Substitutions in a nanobody against a Paracoccaceae HTH protein

The target is an HTH crp-type domain-containing protein from Paracoccaceae, and the sequence used here may be just one domain of it.

Target sequence: MARTRAAEVDRDGRTEVLLERFAEHYPIYQYAFVEFVVDHLTDLARSFEGDLQKMLLLAVIGQRRLRAIREAGGDPRAVPAERMSVSASRLADVTGIPRESVRRKLARMEERGWIAQAADGGWFILADESGTDTRVRRDLAEVDLRSRRRVARLVADLEALCDRPGG

Starting nanobody (VHH): EVQLVESGGGLVQAGGSLRLSCAASGSISSNNIMGWYRQAPGKQRVVVASINSKGRITYSNSVKGRFTISRDNAKNTVYLQMNSLKPEDTAVYYCWLADKYARAYWGQGTQVTVSS

Folding the sequences together gives this model.
Amino acid sequence: MARTRAAEVDRDGRTEVLLERFAEHYPIYQYAFVEFVVDHLTDLARSFEGDLQKMLLLAVIGQRRLRAIREAGGDPRAVPAERMSVSASRLADVTGIPRESVRRKLARMEERGWIAQAADGGWFILADESGTDTRVRRDLAEVDLRSRRRVARLVADLEALCDRPGG
Amino acid sequence: EVQLVESGGGLVQAGGSLRLSCAASGSISSNNIMGWYRQAPGKQRVVVASINSKGRITYSNSVKGRFTISRDNAKNTVYLQMNSLKPEDTAVYYCWLADKYARAYWGQGTQVTVSS
Repeated sequence: MARTRAAEVDRDGRTEVLLERFAEHYPIYQYAFVEFVVDHLTDLARSFEGDLQKMLLLAVIGQRRLRAIREAGGDPRAVPAERMSVSASRLADVTGIPRESVRRKLARMEERGWIAQAADGGWFILADESGTDTRVRRDLAEVDLRSRRRVARLVADLEALCDRPGG
Repeated sequence: EVQLVESGGGLVQAGGSLRLSCAASGSISSNNIMGWYRQAPGKQRVVVASINSKGRITYSNSVKGRFTISRDNAKNTVYLQMNSLKPEDTAVYYCWLADKYARAYWGQGTQVTVSS
């Protein structure tokens, strides 16, 4: 509570400064951000054969995995698959994708060896023999690298914007 | 700490049958998934069929109706009966197991060749 409150206050102050700079240089901010969004979504769409809904489903399962690993102290080898799984019903609820489409897209990702279904019916990302890496990560390594580069460029552009003279 | 031993591959003419077997040994959790992947030359390794310890079965569309997966939980062994084989089924077939911690283990692979 106290640490969270202190971090919240510091983040709020930094957020207000950034919002001021974005408003002062709005067309430059808008161009950098929209270019990032377009490039990023286009790359993801291409990487998922035009099916961004598959990407979204995989991302939700991936977030569940990352959260479970964090809650367990950071070691994925100690986390039961059931703690890292998401049901098809829950996936449909949180994404708004119809349940039949969810099931078809999950089957496609299962066929690639990215995910599997636990005994309780939930879906989880498969790890390799080491328990610390996944086929998903390996298959999407180039997409991840391009994504990190795009984020870094956006951060650099926005920081440069913040160094500009007022207005 | 999990070992998978495959058997039953070989050469067969189109329309024929083969039966693959895979025995798992070592530290095997009771809550696991066993199954078969295959990898054709120049292609990615893809799921053929899987079966969990409670009997839930999944088949890829390309083999549904022609292949039957089964398991013997007491022997930690999975079987794949492959009927009506087509040249497109030619691949290295890998047994695999996913344990309760989502770790995937792979066998060495067995070649299945279907001649036309």

The site on the target includes the helix and loop residues R77 to E82, the helical E110 to R112, strand residues such as Q117 and F124, and a loop from L126 to G131. Numbering is sequential along each chain and follows no antibody scheme.

Every structure here is predicted, and every outcome is inferred from those predictions without any measurement. Each mutant is made from and compared with the reference, the highest-ranking design up to that point.

1. Q: What does Y101->L do in the binder's CDR3? A: The mutant ranks far lower than the starting design. Y101 lies against the target's A78, V79 and P80, whereas with leucine the model cannot place the binder reliably. Aromatic rings often stack well on proline, so a flat ring may suit this patch better than a branched side chain. Y101 stays.

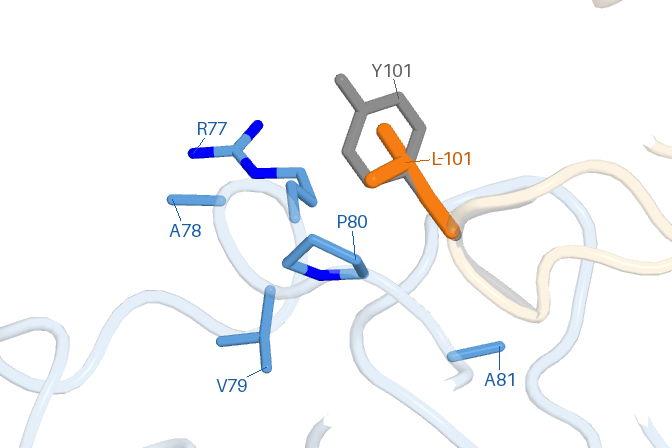
Y101->L beside target residues R77 to A81, with the old side chain gray, the new one orange and the target's residues blue. These views use one predicted model apiece and draw its polar contacts as dashes; some don't hold up in repeat predictions, and the text doesn't count them.

2. Q: How does A98->V, also in CDR3, fare? A: The modelled interface improves. Alanine only grazes the target's L126, while valine rests against both L126 and F124. Its additional carbons probably fill space beside these hydrophobic side chains and shield them from water. This mutant becomes the reference.

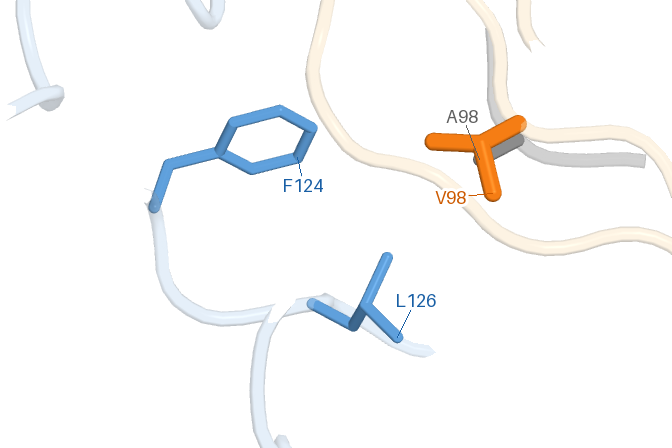
A98->V with the target's F124 and L126.

3. Q: What follows from Y105->V at the end of CDR3? A: It is strongly disfavored by the calculation, and tyrosine is kept. Both the old and the new side chain lie against the target's E129, so the contacts do not explain the drop.

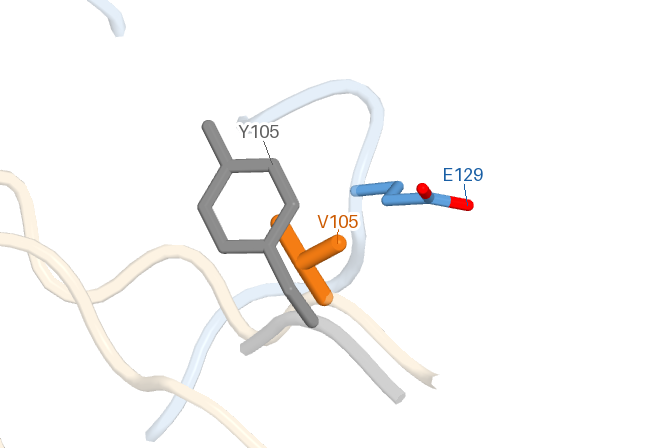
Y105->V next to the target's E129.

4. Q: What is the effect of A104->P in CDR3? A: By the model, the mutant is far less likely to bind. A104 makes a backbone-to-backbone hydrogen bond with the target's A127, and the proline version yields no dependable complex. Proline lacks an amide hydrogen and restricts the backbone's shape, either of which could upset this pairing. The reference is unchanged.

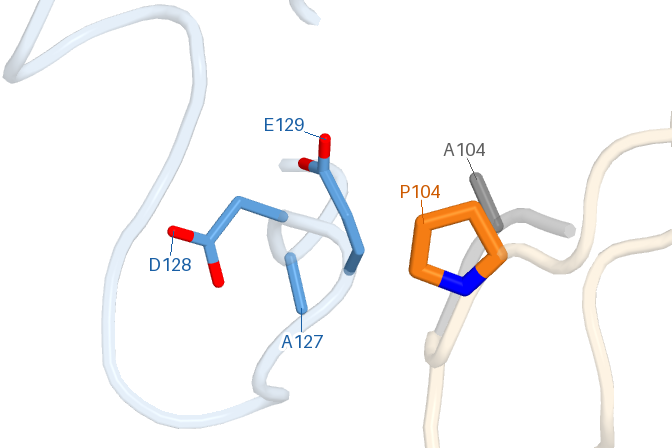
A104->P alongside target residues A127, D128 and E129.

5. Q: Where does the CDR3 substitution A102->Y rank? A: Far below the reference, so it is dropped. A102 sits against the target's F124 while its backbone hydrogen-bonds to that of A127. With tyrosine, the binder's placement becomes uncertain. A plausible reading is that a large ring is hard to accommodate where the two backbones run so close.

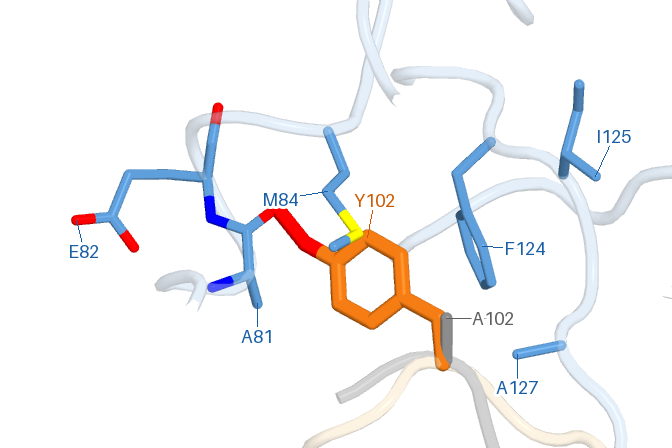
A102->Y among target residues including M84, F124 and A127.

6. Q: What happens when S50->D in CDR2 is combined with K100->R in CDR3? A: The pair ranks far worse, and neither is kept. In the reference, S50 brushes the target's E110, and K100 forms a backbone-to-backbone hydrogen bond with the target's A81. The mutant gives no trustworthy arrangement to compare. Aspartate might be repelled by E110, but the effects of the two substitutions cannot be separated.

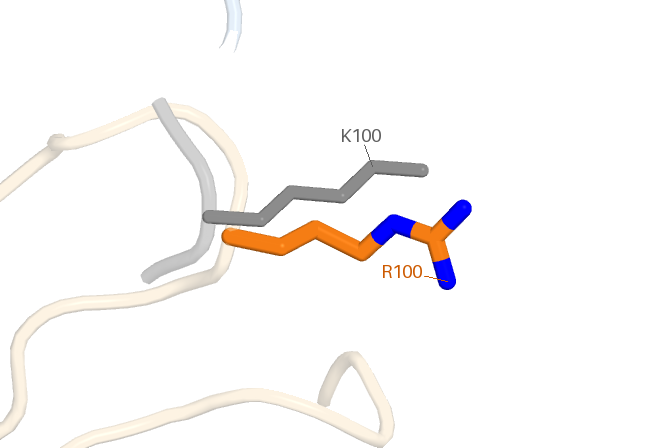
K100->R, with the mutant laid onto the earlier design's pose and no target residue near enough to draw.

7. Q: And R103->Y together with Y105->R, both in CDR3? A: The calculation strongly disfavors this mutant, and the reference stands. R103 lies along the target's E129 and G131, and Y105 also meets E129. After the exchange, the model finds no convincing way to dock the binder. Net charge is the same, which suggests that the placement of these side chains matters, though either substitution could be responsible.

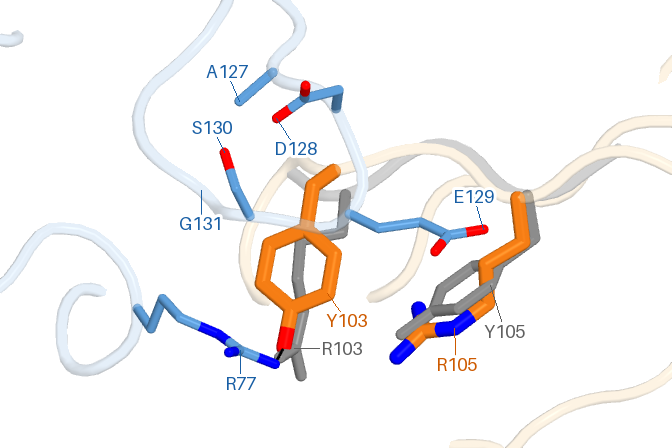
R103->Y and Y105->R near the target's R77 and loop residues A127 to G131.

8. Q: How does the model respond to A102->Q? A: It ranks the mutant far lower. Alanine's contact with the target's F124 and its backbone bond to A127 give way to a complex too uncertain to interpret. Glutamine is flexible and polar, yet it fares much as tyrosine does, pointing to size as the likely shared problem. A102 remains.

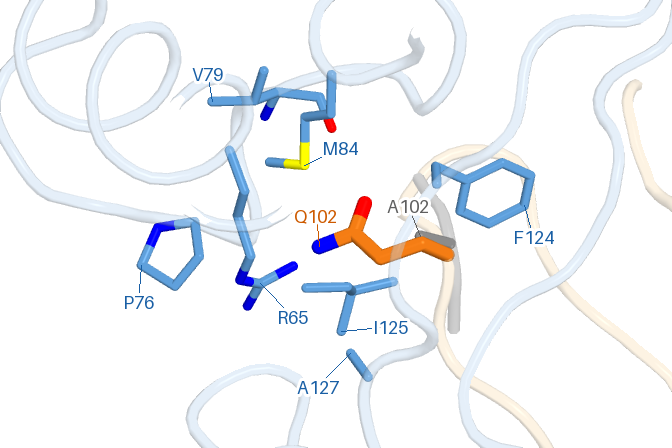
A102->Q with target residues including R65, M84, F124 and A127.

9. Q: What comes of N52->I in CDR2? A: The mutant ranks worse and is set aside. Asparagine only skims the target's A118 and A119, whereas isoleucine settles against A119. The binder's R56 also gains hydrogen bonds to the target backbone at Q117 and A118. These apparent gains leave the lower rank unexplained.

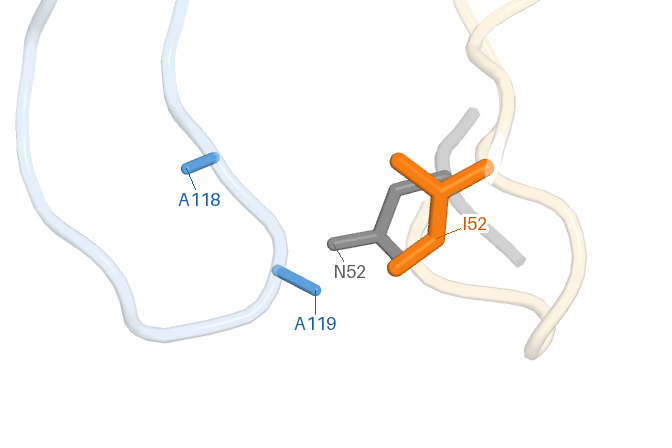
N52->I beside the target's A118 and A119.

10. Q: How does R103->I in CDR3 compare with the reference? A: It ranks about the same. Isoleucine meets the target's E129 and G131 just as arginine does, and the binder's Y101 picks up a contact with the target's R77. A positive charge at 103 therefore seems dispensable, despite the acidic residue nearby. With no clear gain, the reference keeps arginine.

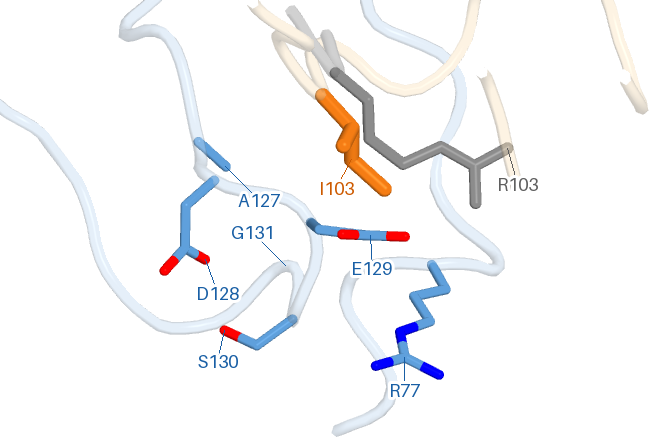
R103->I with target residues including R77, E129 and G131.

11. Q: What does R56->I do in CDR2? A: The modelled interface deteriorates. Arginine both lies against the target's Q117 and hydrogen-bonds to it, while isoleucine makes only a glancing contact with the target's A119. The shorter, nonpolar side chain cannot supply that bond, and losing hold of Q117 probably accounts for the drop. R56 is retained.

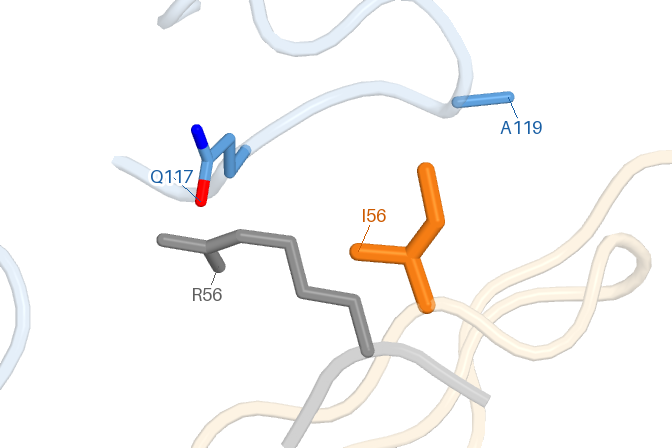
R56->I near the target's Q117 and A119.

12. Q: What is the result of T58->S in CDR2? A: The calculation favors it. Threonine hardly reaches the target's E110, but serine forms a hydrogen bond with it. Both residues carry a hydroxyl, so removing the methyl group may let that hydroxyl turn toward the glutamate. The new reference carries V98 and S58.

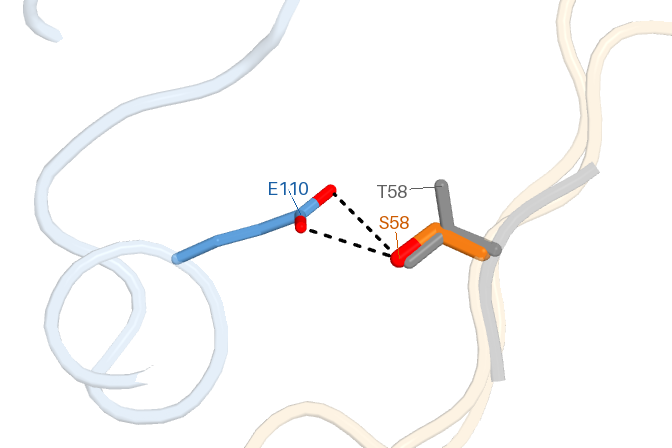
T58->S with the target's E110.

13. Q: How do A104->T and Y105->H fare together in CDR3? A: The mutant ranks higher. T104 preserves the backbone pairing with the target's A127 and adds a side-chain hydrogen bond to that residue's backbone. H105 has only slight contact with the target's E129, where tyrosine rests against it. The added bond is a plausible source of the gain, but neither substitution is tested alone, so neither can be credited. Both join the reference.

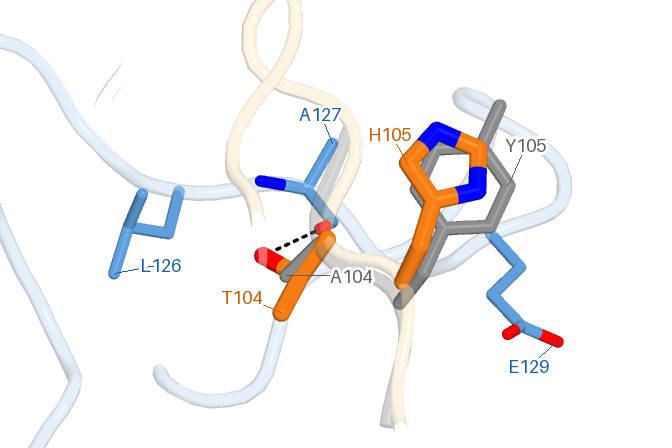
A104->T and Y105->H beside the target's L126, A127 and E129.

14. Q: What about Y101->F in CDR3? A: The ranking is essentially unchanged. Phenylalanine covers the same target residues as tyrosine: A78, V79 and P80. Taken with the leucine mutant, this suggests that the aromatic ring matters and the hydroxyl contributes little. The reference keeps Y101.

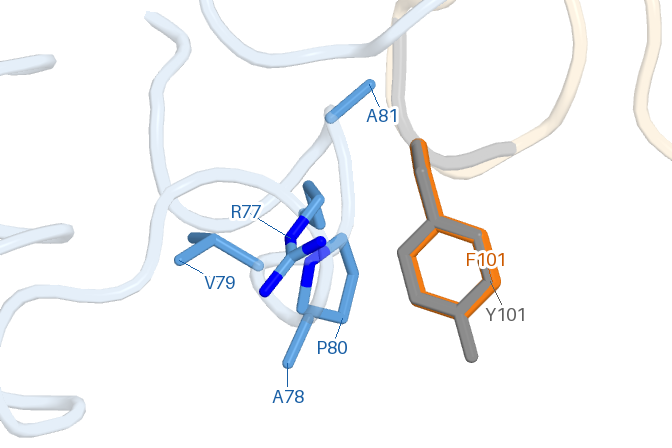
Y101->F alongside target residues R77 to A81.

15. Q: What happens with A102->I? A: The model rates this mutant far less likely to bind. Isoleucine retains alanine's contact with the target's F124 and the backbone bond to A127, and it also presses against A81, M84 and A127. Elsewhere, the binder's N61 gains a backbone hydrogen bond to the target's E111. The added contacts do not explain the fall, although crowding would fit the tyrosine and glutamine results too. Alanine stays.

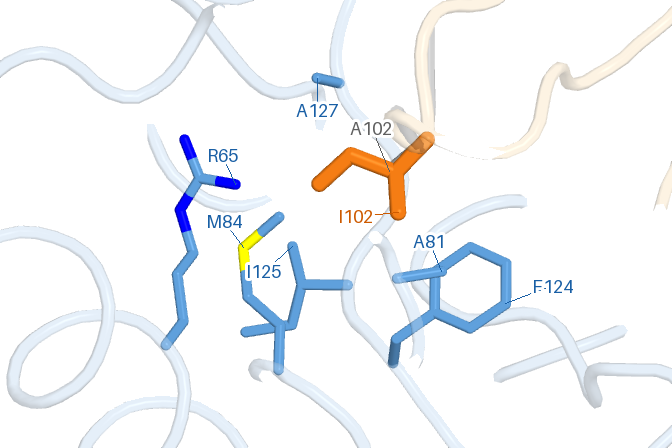
A102->I among target residues including A81, M84, F124 and A127.

16. Q: Where does R103->N rank? A: Lower than the reference, so it is not adopted. In this reference, R103 leans on the target's G131, whereas asparagine only brushes A127, D128, E129 and G131. The rank falls despite a new hydrogen bond between the binder's Q44 and the target's R112. Since isoleucine is tolerated at 103, the position may need enough hydrocarbon surface to lie against the loop, which asparagine lacks.

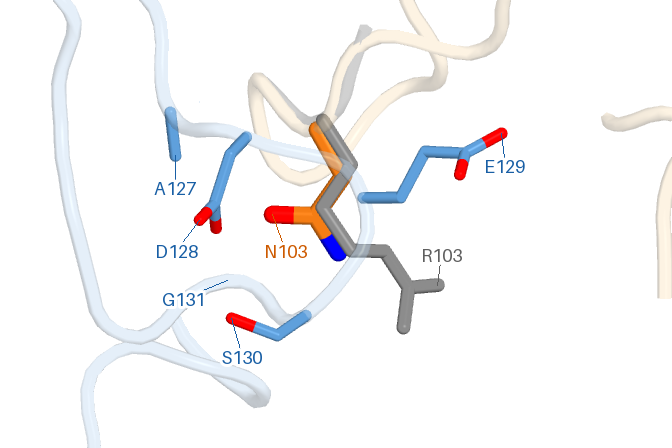
R103->N beside the target's loop residues A127 to G131.

The best design overall is mutant 13, which carries A98->V, T58->S, A104->T and Y105->H. It ranks far better than the starting nanobody, and its interface is predicted with confidence.

Final sequence: EVQLVESGGGLVQAGGSLRLSCAASGSISSNNIMGWYRQAPGKQRVVVASINSKGRISYSNSVKGRFTISRDNAKNTVYLQMNSLKPEDTAVYYCWLVDKYARTHWGQGTQVTVSS

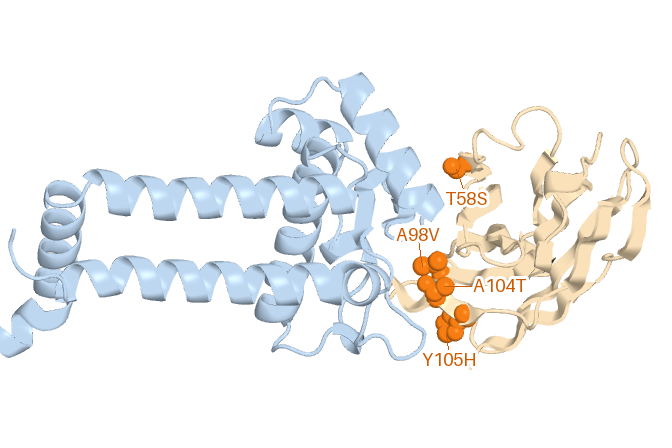
The whole final complex, with the target pale blue, the binder pale orange and the side chains that differ from the start as orange spheres.

The predictions favor a binder whose CDR3 pairs backbone to backbone with the target, through K100 to the target's A81 and through positions 102 and 104 to its A127. Around this pairing, they favor valine at 98 against the target's F124 and L126, an aromatic ring at 101 over its A78 to P80, and a small alanine at 102. Position 103 accepts arginine or isoleucine, so packing there seems to count for more than charge. Threonine at 104 and histidine at 105 are favored as a pair.

In CDR2, the predictions prefer polar side chains: asparagine over isoleucine at 52, arginine at 56 to reach the target's Q117, and serine at 58 to hydrogen-bond with its E110. The binder's I33, R45, V47, K54 and S60 also contact the target in the final model, but no mutant tests them.

The substitutions to avoid, by the model, are larger residues at 102, proline at 104, leucine at 101, valine at 105, asparagine at 103 and isoleucine at 52 or 56. S50->D with K100->R, and R103->Y with Y105->R, are disfavored as pairs. Extra contacts alone do not ensure a higher rank, and the favored mutants add a little packing or a hydrogen bond while leaving the CDR3 backbone pairing intact.